# A nanobody against a Stenotrophomonas RelE/ParE toxin

The target is a RelE/ParE family toxin from a type II toxin-antitoxin system of Stenotrophomonas. The site centres on a loop and its flanking strands, with nearby helices and the C-terminal tail at the edges.

Target sequence: MIHDFAYGVGVKIYQVRITASAQGQLDAWEFEHSQKFDWSAADAYIDDFVEDARTLSDNPLRGTLVTVGGNVFRQITGLRTLCRISYDVDEDCAYVDVLDFRRASK

Starting nanobody: QVQLQESGGGLVQAGGSLRLSCAASGSINSIAVFGWYRQAPGKEREFVAAIDGGGITDYADSVKGRFTISRDNAKNTVYLQMNSLKPEDTAVYYCAVDNIGEEYPIYWGQGTQVTVSS

Structure prediction before any mutation:
Amino acid sequence: MIHDFAYGVGVKIYQVRITASAQGQLDAWEFEHSQKFDWSAADAYIDDFVEDARTLSDNPLRGTLVTVGGNVFRQITGLRTLCRISYDVDEDCAYVDVLDFRRASK
Amino acid sequence: QVQLQESGGGLVQAGGSLRLSCAASGSINSIAVFGWYRQAPGKEREFVAAIDGGGITDYADSVKGRFTISRDNAKNTVYLQMNSLKPEDTAVYYCAVDNIGEEYPIYWGQGTQVTVSS
């Protein structure tokens, strides 16, 4: 496996992976949204969640550390959706695993 | 408890400018995330611009280069400078805040109408 990041220049780019559970949330919300509007609108709606998650490729350690029952994960607020994104960072392999999206209630 | 009040909306001709303000009352921590969202009649509310506690911003593609979000932490106020306005910018503009570290949901303002005439 070839890692494509630059040591020694202060830039590290992570591969963002959306877990099956988090992808399942997005799929369910896409379907829900398509029933209220249409697939084009649903795609656009989900794109904002994906874009918020993609920002974690850069500086994912910025997220707030959250500890629950001895399990540590990180959390940010997505700027586009205002969703809270929970994720793990593997610094050695340069991966981010998105564990959960929590939509803003209205 | 946080309450948000938008102001600065109104009627403006295409090409004109408006500055929206969002004043927050209550306890806002320094890492809170503020955003502007808009909703036109018959359409879903959409993202416009957001700014986090560190000053990092993001914008919808349709407003990049025309709109600027900023915040004044001393006044707990967030601004949206809207330049080169187009009729398609016509909407109710909502301010929202995620007061990070709270259990409560996102707080939303009541909205301010922006109408851009051609």

Every structure and binding outcome here comes from prediction, and none has been measured. Numbering is sequential along each chain and follows no antibody scheme.

At the start, nanobody V33, Y37, A50 and I106 gather around the toxin's L79 and L82. Nanobody D58 and D98 form salt bridges with toxin R80 and R84, respectively. Each variant is built on, and compared with, the current lead, the best design so far.

## Around the toxin's L79 and L82

The first change is A96P, at the base of CDR3, where alanine only grazes toxin L82. Predicted binding is essentially unchanged, so alanine stays. Proline rests against L82, nanobody Y37 gains a hydrogen bond to the toxin's R80 backbone, and nanobody I100 meets toxin T77, all without evident benefit.

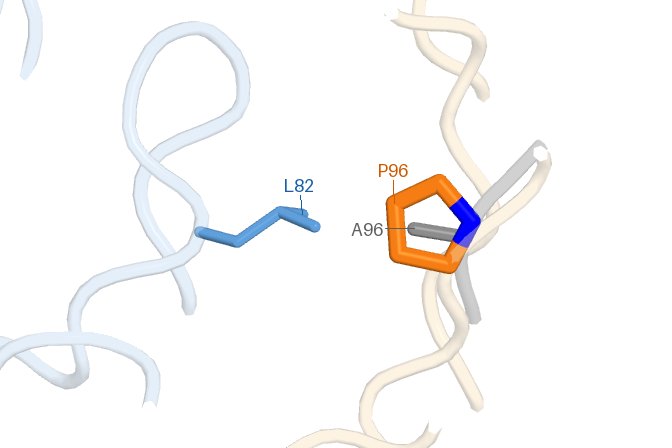
A96P beside toxin L82, with the old side chain gray, the new one orange and the target blue. These views use one predicted model apiece and draw its polar contacts as dashes; the text follows the consensus of the predictions, so the two can differ.

A50V enlarges a CDR2 alanine that sits against toxin L79. Predicted binding is weaker. The complex cannot be modelled reliably, and a plausible reason is that the branched valine needs more room than the leucine leaves.

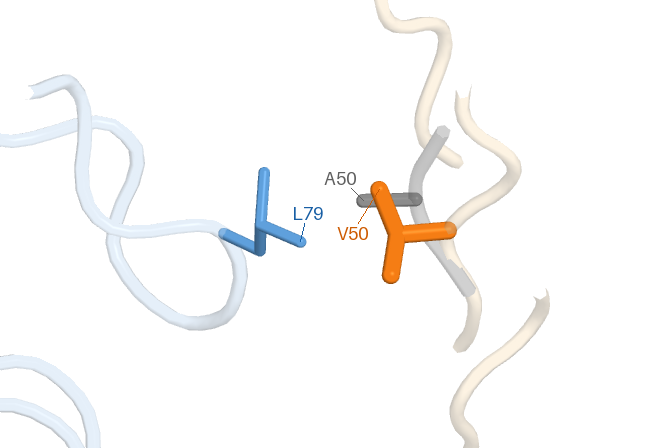
A50V beside toxin L79.

A50I puts isoleucine at that same contact with toxin L79. This variant is also inferior by the score, with no dependable binding arrangement. Extra hydrophobic surface apparently cannot make up for a poor fit.

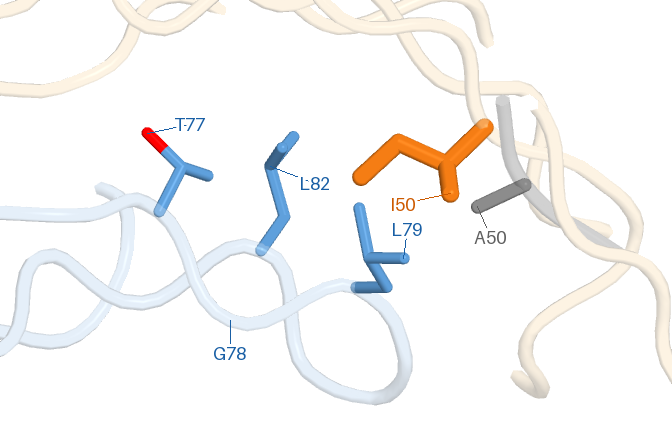
A50I with toxin T77, G78, L79 and L82.

## CDR2, CDR3 and the toxin's arginines

G53S in CDR2 comes with E103D in CDR3, and neither original residue touches the toxin consistently. Predicted binding is stronger, and the pair enters the current lead. The new residues make no lasting contact either, but nanobody Y104 now lies against toxin R84 and hydrogen-bonds to its backbone, while nanobody E102 loses its backbone bond to R84. The benefit may be indirect, through loop shape.

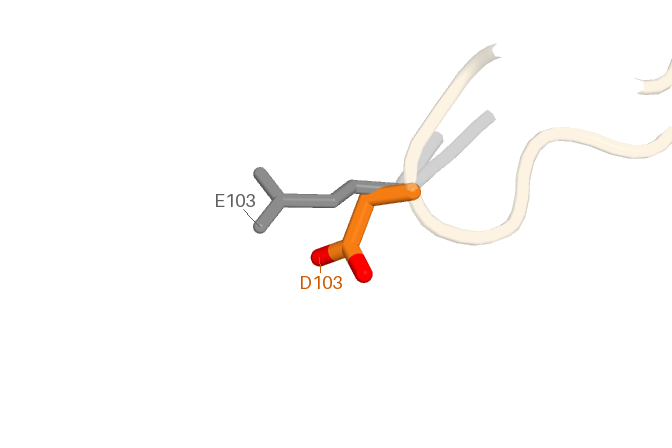
E103D, with no toxin residue near enough to draw.

D58E and D98E lengthen the nanobody's bridging acids: D58 touches toxin L79 and pairs with R80, while D98 hydrogen-bonds to toxin T77 and pairs with R84. The result is inferior by the score. E58 keeps its salt bridge, but E98 loses its own, and nanobody Y104 gives up contacts with toxin R84 and R102. Despite a new bridge from nanobody D103 to R102, the longer reach seems to fit poorly, though either change could be responsible.

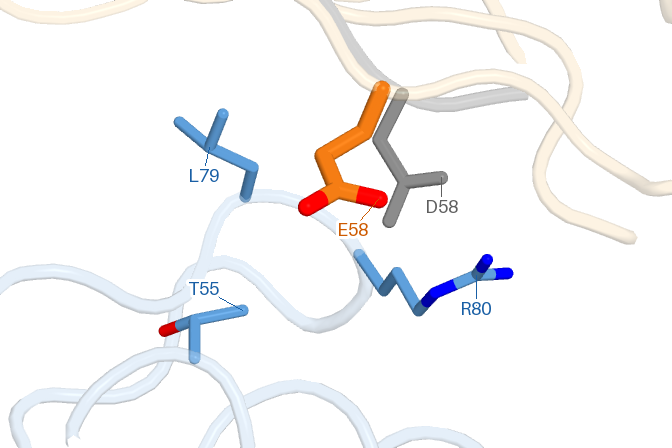
D58E with toxin T55, L79 and R80.

E102D shortens a CDR3 acid that has no persistent toxin contact in the current lead. Predicted binding weakens. The aspartate has no stable partner either, so the contacts leave this loss unexplained.

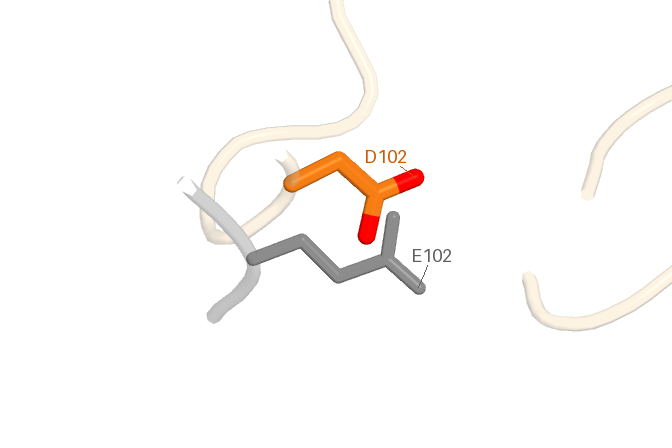
E102D, with no toxin residue within drawing distance.

D103E restores the original glutamate where the nanobody's aspartate makes no regular contact. The variant is about level by the score, and D103 stays. Glutamate brushes toxin R102, and nanobody Y104 loses its hold on toxin R84. Since only G53S now separates this variant from the start, the serine probably accounts for much of the earlier gain.

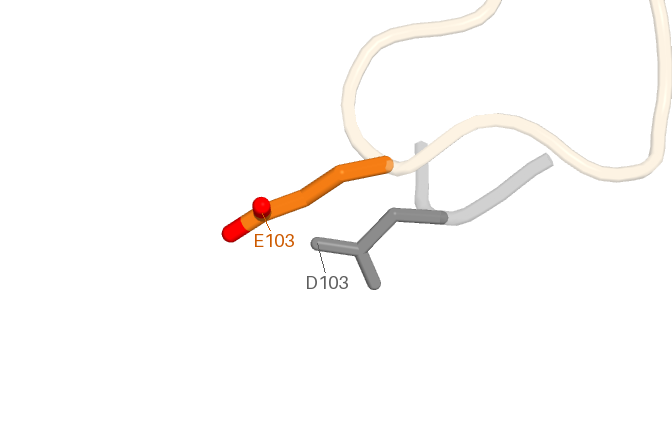
D103E, with no toxin residue close enough to show.

D58H and Y59K alter neighbours in CDR2 that both engage toxin R80, the first by a salt bridge and the second through its backbone. Predicted binding is much weaker, and no trustworthy complex emerges. Removing an acid and adding a lysine near an arginine could be electrostatically costly, but the changes cannot be judged separately.

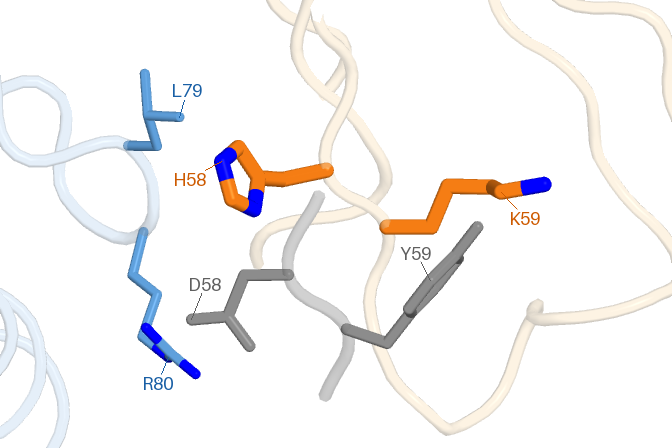
D58H and Y59K with toxin L79 and R80.

## CDR3 along the toxin's strands

P105F replaces a CDR3 proline that has no settled contact with the toxin. Predicted binding is much stronger, making this the current lead. The phenylalanine finds no steady partner itself, but nanobody Y104 trades its hydrogen bond to the backbone of toxin R84 for one to that of A104. Nanobody Y37 bonds to the toxin's R80 backbone and nanobody E102 regains R84, while nanobody V33 leaves toxin L79 and L82. Losing proline's constraint may let CDR3 settle more favorably.

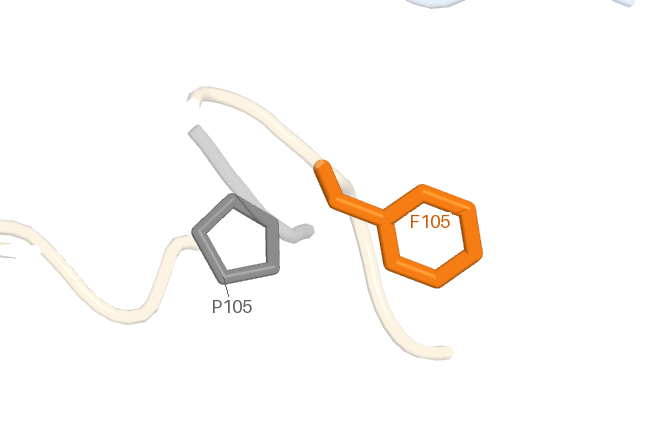
P105F, with no toxin residue near enough to appear.

A96T and G101F add bulk to CDR3 residues that lightly touch toxin L82 and R84, respectively. The variant is far inferior by the score and cannot be placed with confidence. Threonine may crowd the loop's base, or the loop may need glycine's flexibility.

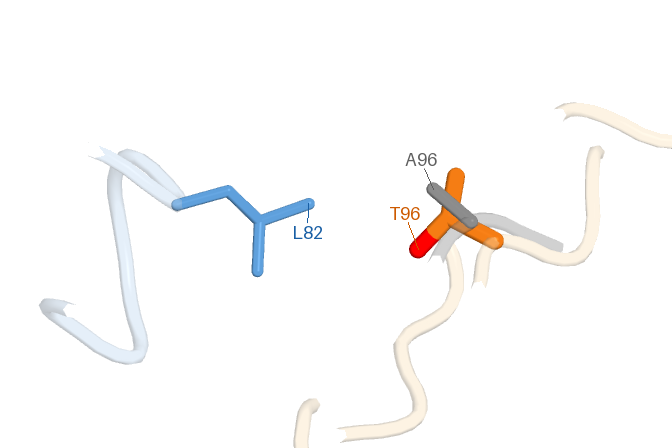
A96T beside toxin L82.

## CDR2 against the L79 and R80 loop

D58S removes the nanobody acid that contacts toxin L79 and pairs with R80, but also lies near the like-charged toxin D52. Predicted binding is weaker. Serine keeps only the L79 contact, and nanobody Y37 loses its bond to the R80 backbone. In this setting, those losses seem to outweigh any relief from repulsion.

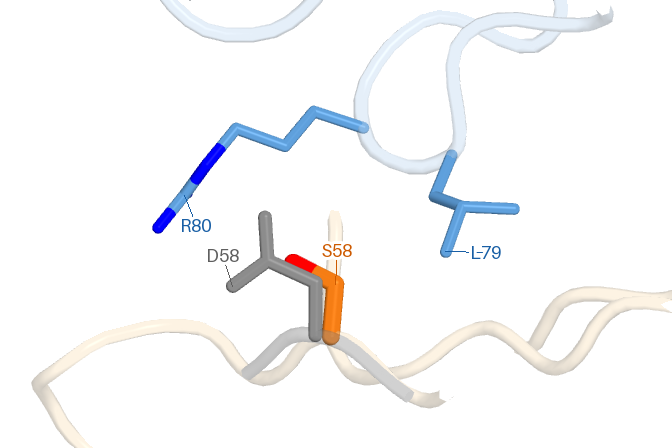
D58S with toxin L79 and R80.

A50F and I56L change CDR2 around toxin L79, which the alanine presses against and the isoleucine only skims. By the score, the pair is far inferior, and its modelled placement is uncertain. Crowding by phenylalanine would agree with the valine and isoleucine results at position 50, although I56L may contribute.

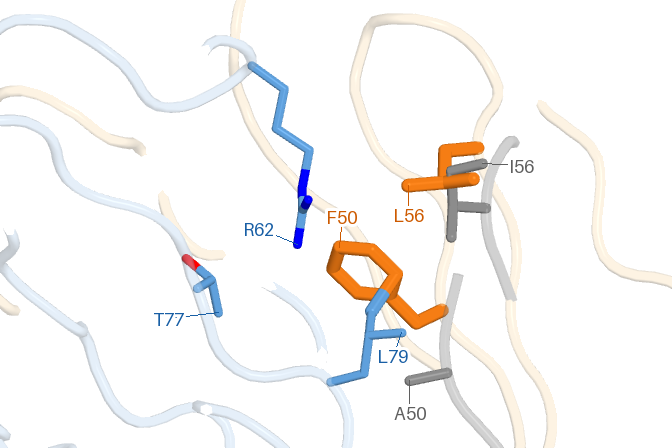
A50F and I56L with toxin R62, T77 and L79.

## CDR3 near R84 and the toxin's tail

Y104K and I106V come together. Nanobody Y104 spreads over toxin C83, R84 and R102 through A104, hydrogen-bonding to the backbone of L82, R102 and A104, while nanobody I106 rests on L82 and A104. Predicted binding is far weaker. Valine preserves the isoleucine's contacts, but lysine hardly reaches R84, and nanobody Y37 loses its bond to toxin R80. That suggests, without isolating it, a cost for replacing the ring with a positive charge among arginines.

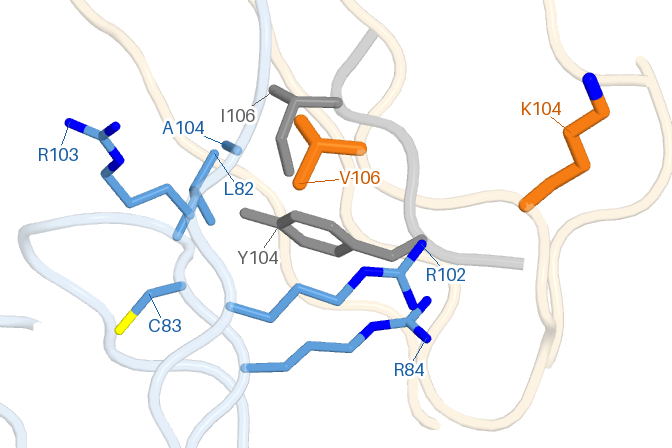
Y104K and I106V with toxin L82 through R84 and R102 through A104.

I100G strips a CDR3 side chain that makes only glancing contact with toxin T77 and R84. The variant is superior by the score and becomes the current lead. The backbone hydrogen bond to R84 passes from nanobody E102 to G101, and nanobody V33 returns to toxin L82, although nanobody Y104 loses its bond to toxin R102. Glycine may allow a turn that isoleucine resists.

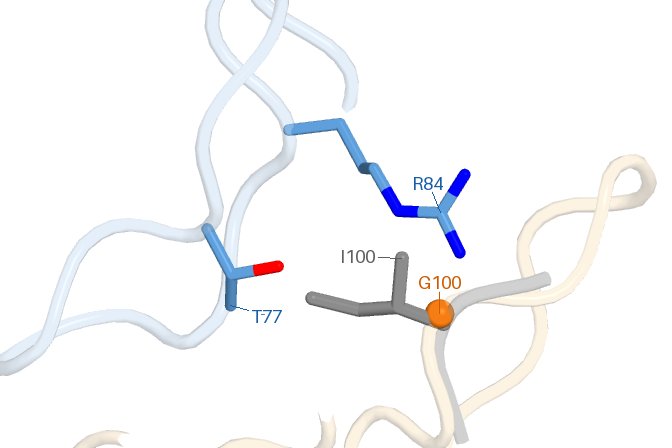
I100G with toxin T77 and R84.

## The CDR2 face around L79

T57I makes a nanobody residue at the fringe of toxin L79 more hydrophobic. Predicted binding is about the same, so threonine stays. Isoleucine remains just as peripheral, and nanobody Y104 recovers its bond to the toxin's R102 backbone without clear advantage.

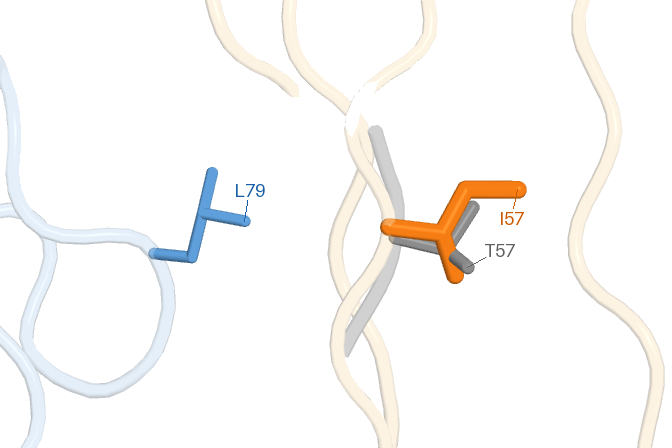
T57I beside toxin L79.

A50Y introduces tyrosine where the nanobody's alanine meets toxin L79. Predicted binding is much weaker, with no convincing docked structure. Every larger residue tried here has now accompanied a loss, which points to a tight space.

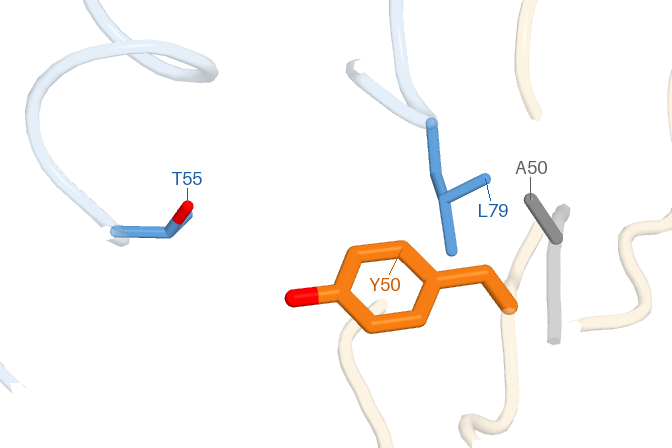
A50Y with toxin T55 and L79.

N29F changes a CDR1 residue with no regular toxin partner, while D58A removes the salt bridge to toxin R80. The pair is roughly equal to the current lead by the score and is not kept. F29 makes no lasting contact, A58 retains only toxin L79, and nanobody Y37 loses its bond to the L79 backbone. Given the serine result, either alanine is better tolerated or something compensates, perhaps N29F or the altered CDR3.

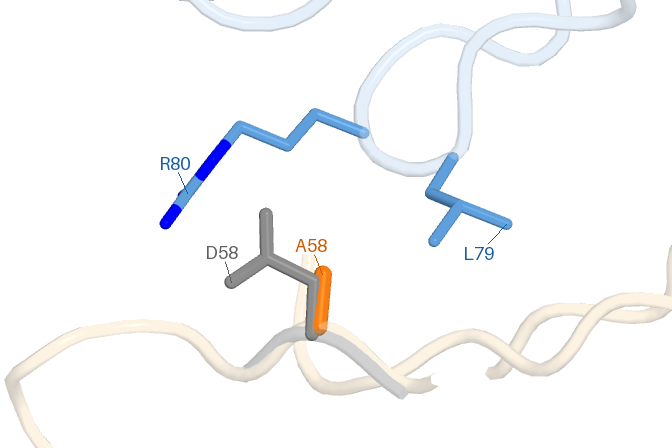
D58A with toxin L79 and R80.

## The basic patch beside the tail

Y104D puts an acid in place of the nanobody ring that covers toxin C83, R84 and R102 through A104. The variant is inferior by the score. Aspartate only brushes this surface and loses the tyrosine's hydrogen bonds, although the backbone of nanobody D103 bonds to R84 and nanobody F105 meets toxin S105. Complementary charge seems a poor substitute for the ring's broad contact.

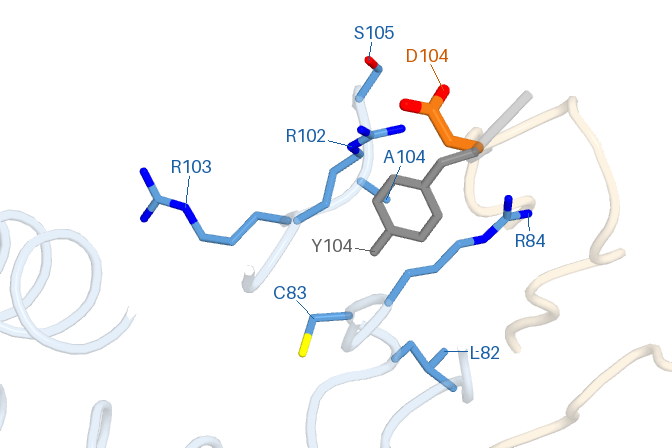
Y104D with toxin L82 through R84 and R102 through S105.

## The whole interface

The best design carries G53S, I100G, E103D and P105F. Its predicted binding is much stronger than that of the start, and its interface is modelled with confidence.

Final nanobody: QVQLQESGGGLVQAGGSLRLSCAASGSINSIAVFGWYRQAPGKEREFVAAIDSGGITDYADSVKGRFTISRDNAKNTVYLQMNSLKPEDTAVYYCAVDNGGEDYFIYWGQGTQVTVSS

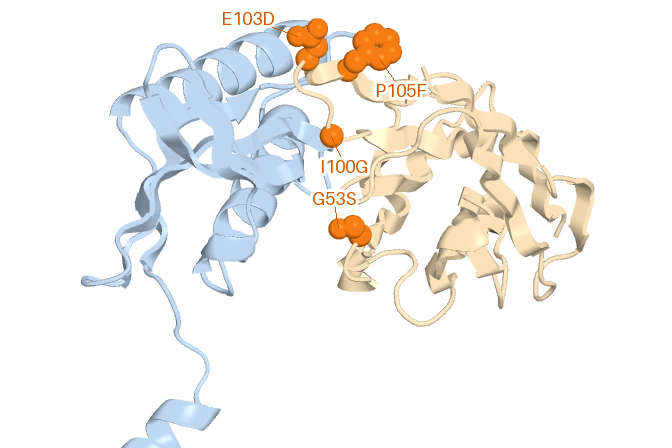
The final complex, with the toxin pale blue, the nanobody pale orange and side chains that differ from the start as orange spheres.

The predictions favor a binder that surrounds toxin L79 and L82 with hydrophobic and aromatic side chains, here V33, Y37, I106 and a small A50. They favor tyrosine at 104, lying along the toxin's arginines and bonding to its backbone. Aspartates at 58 and 98 suit toxin R80 and R84, although the bridge from 58 appears dispensable in at least one setting. Framework E44 on toxin H33 and F37, and F47 on toxin R80, complete the surface but are untested.

The computed gains come from positions with little direct contact, most clearly glycine at 100 and phenylalanine in place of proline at 105, probably through the shape of CDR3. The predictions argue against bulk at 50 and loss of the ring at 104. Less certainly, because those changes come in pairs, they also disfavor longer bridging acids and added positive charge facing this arginine-rich site.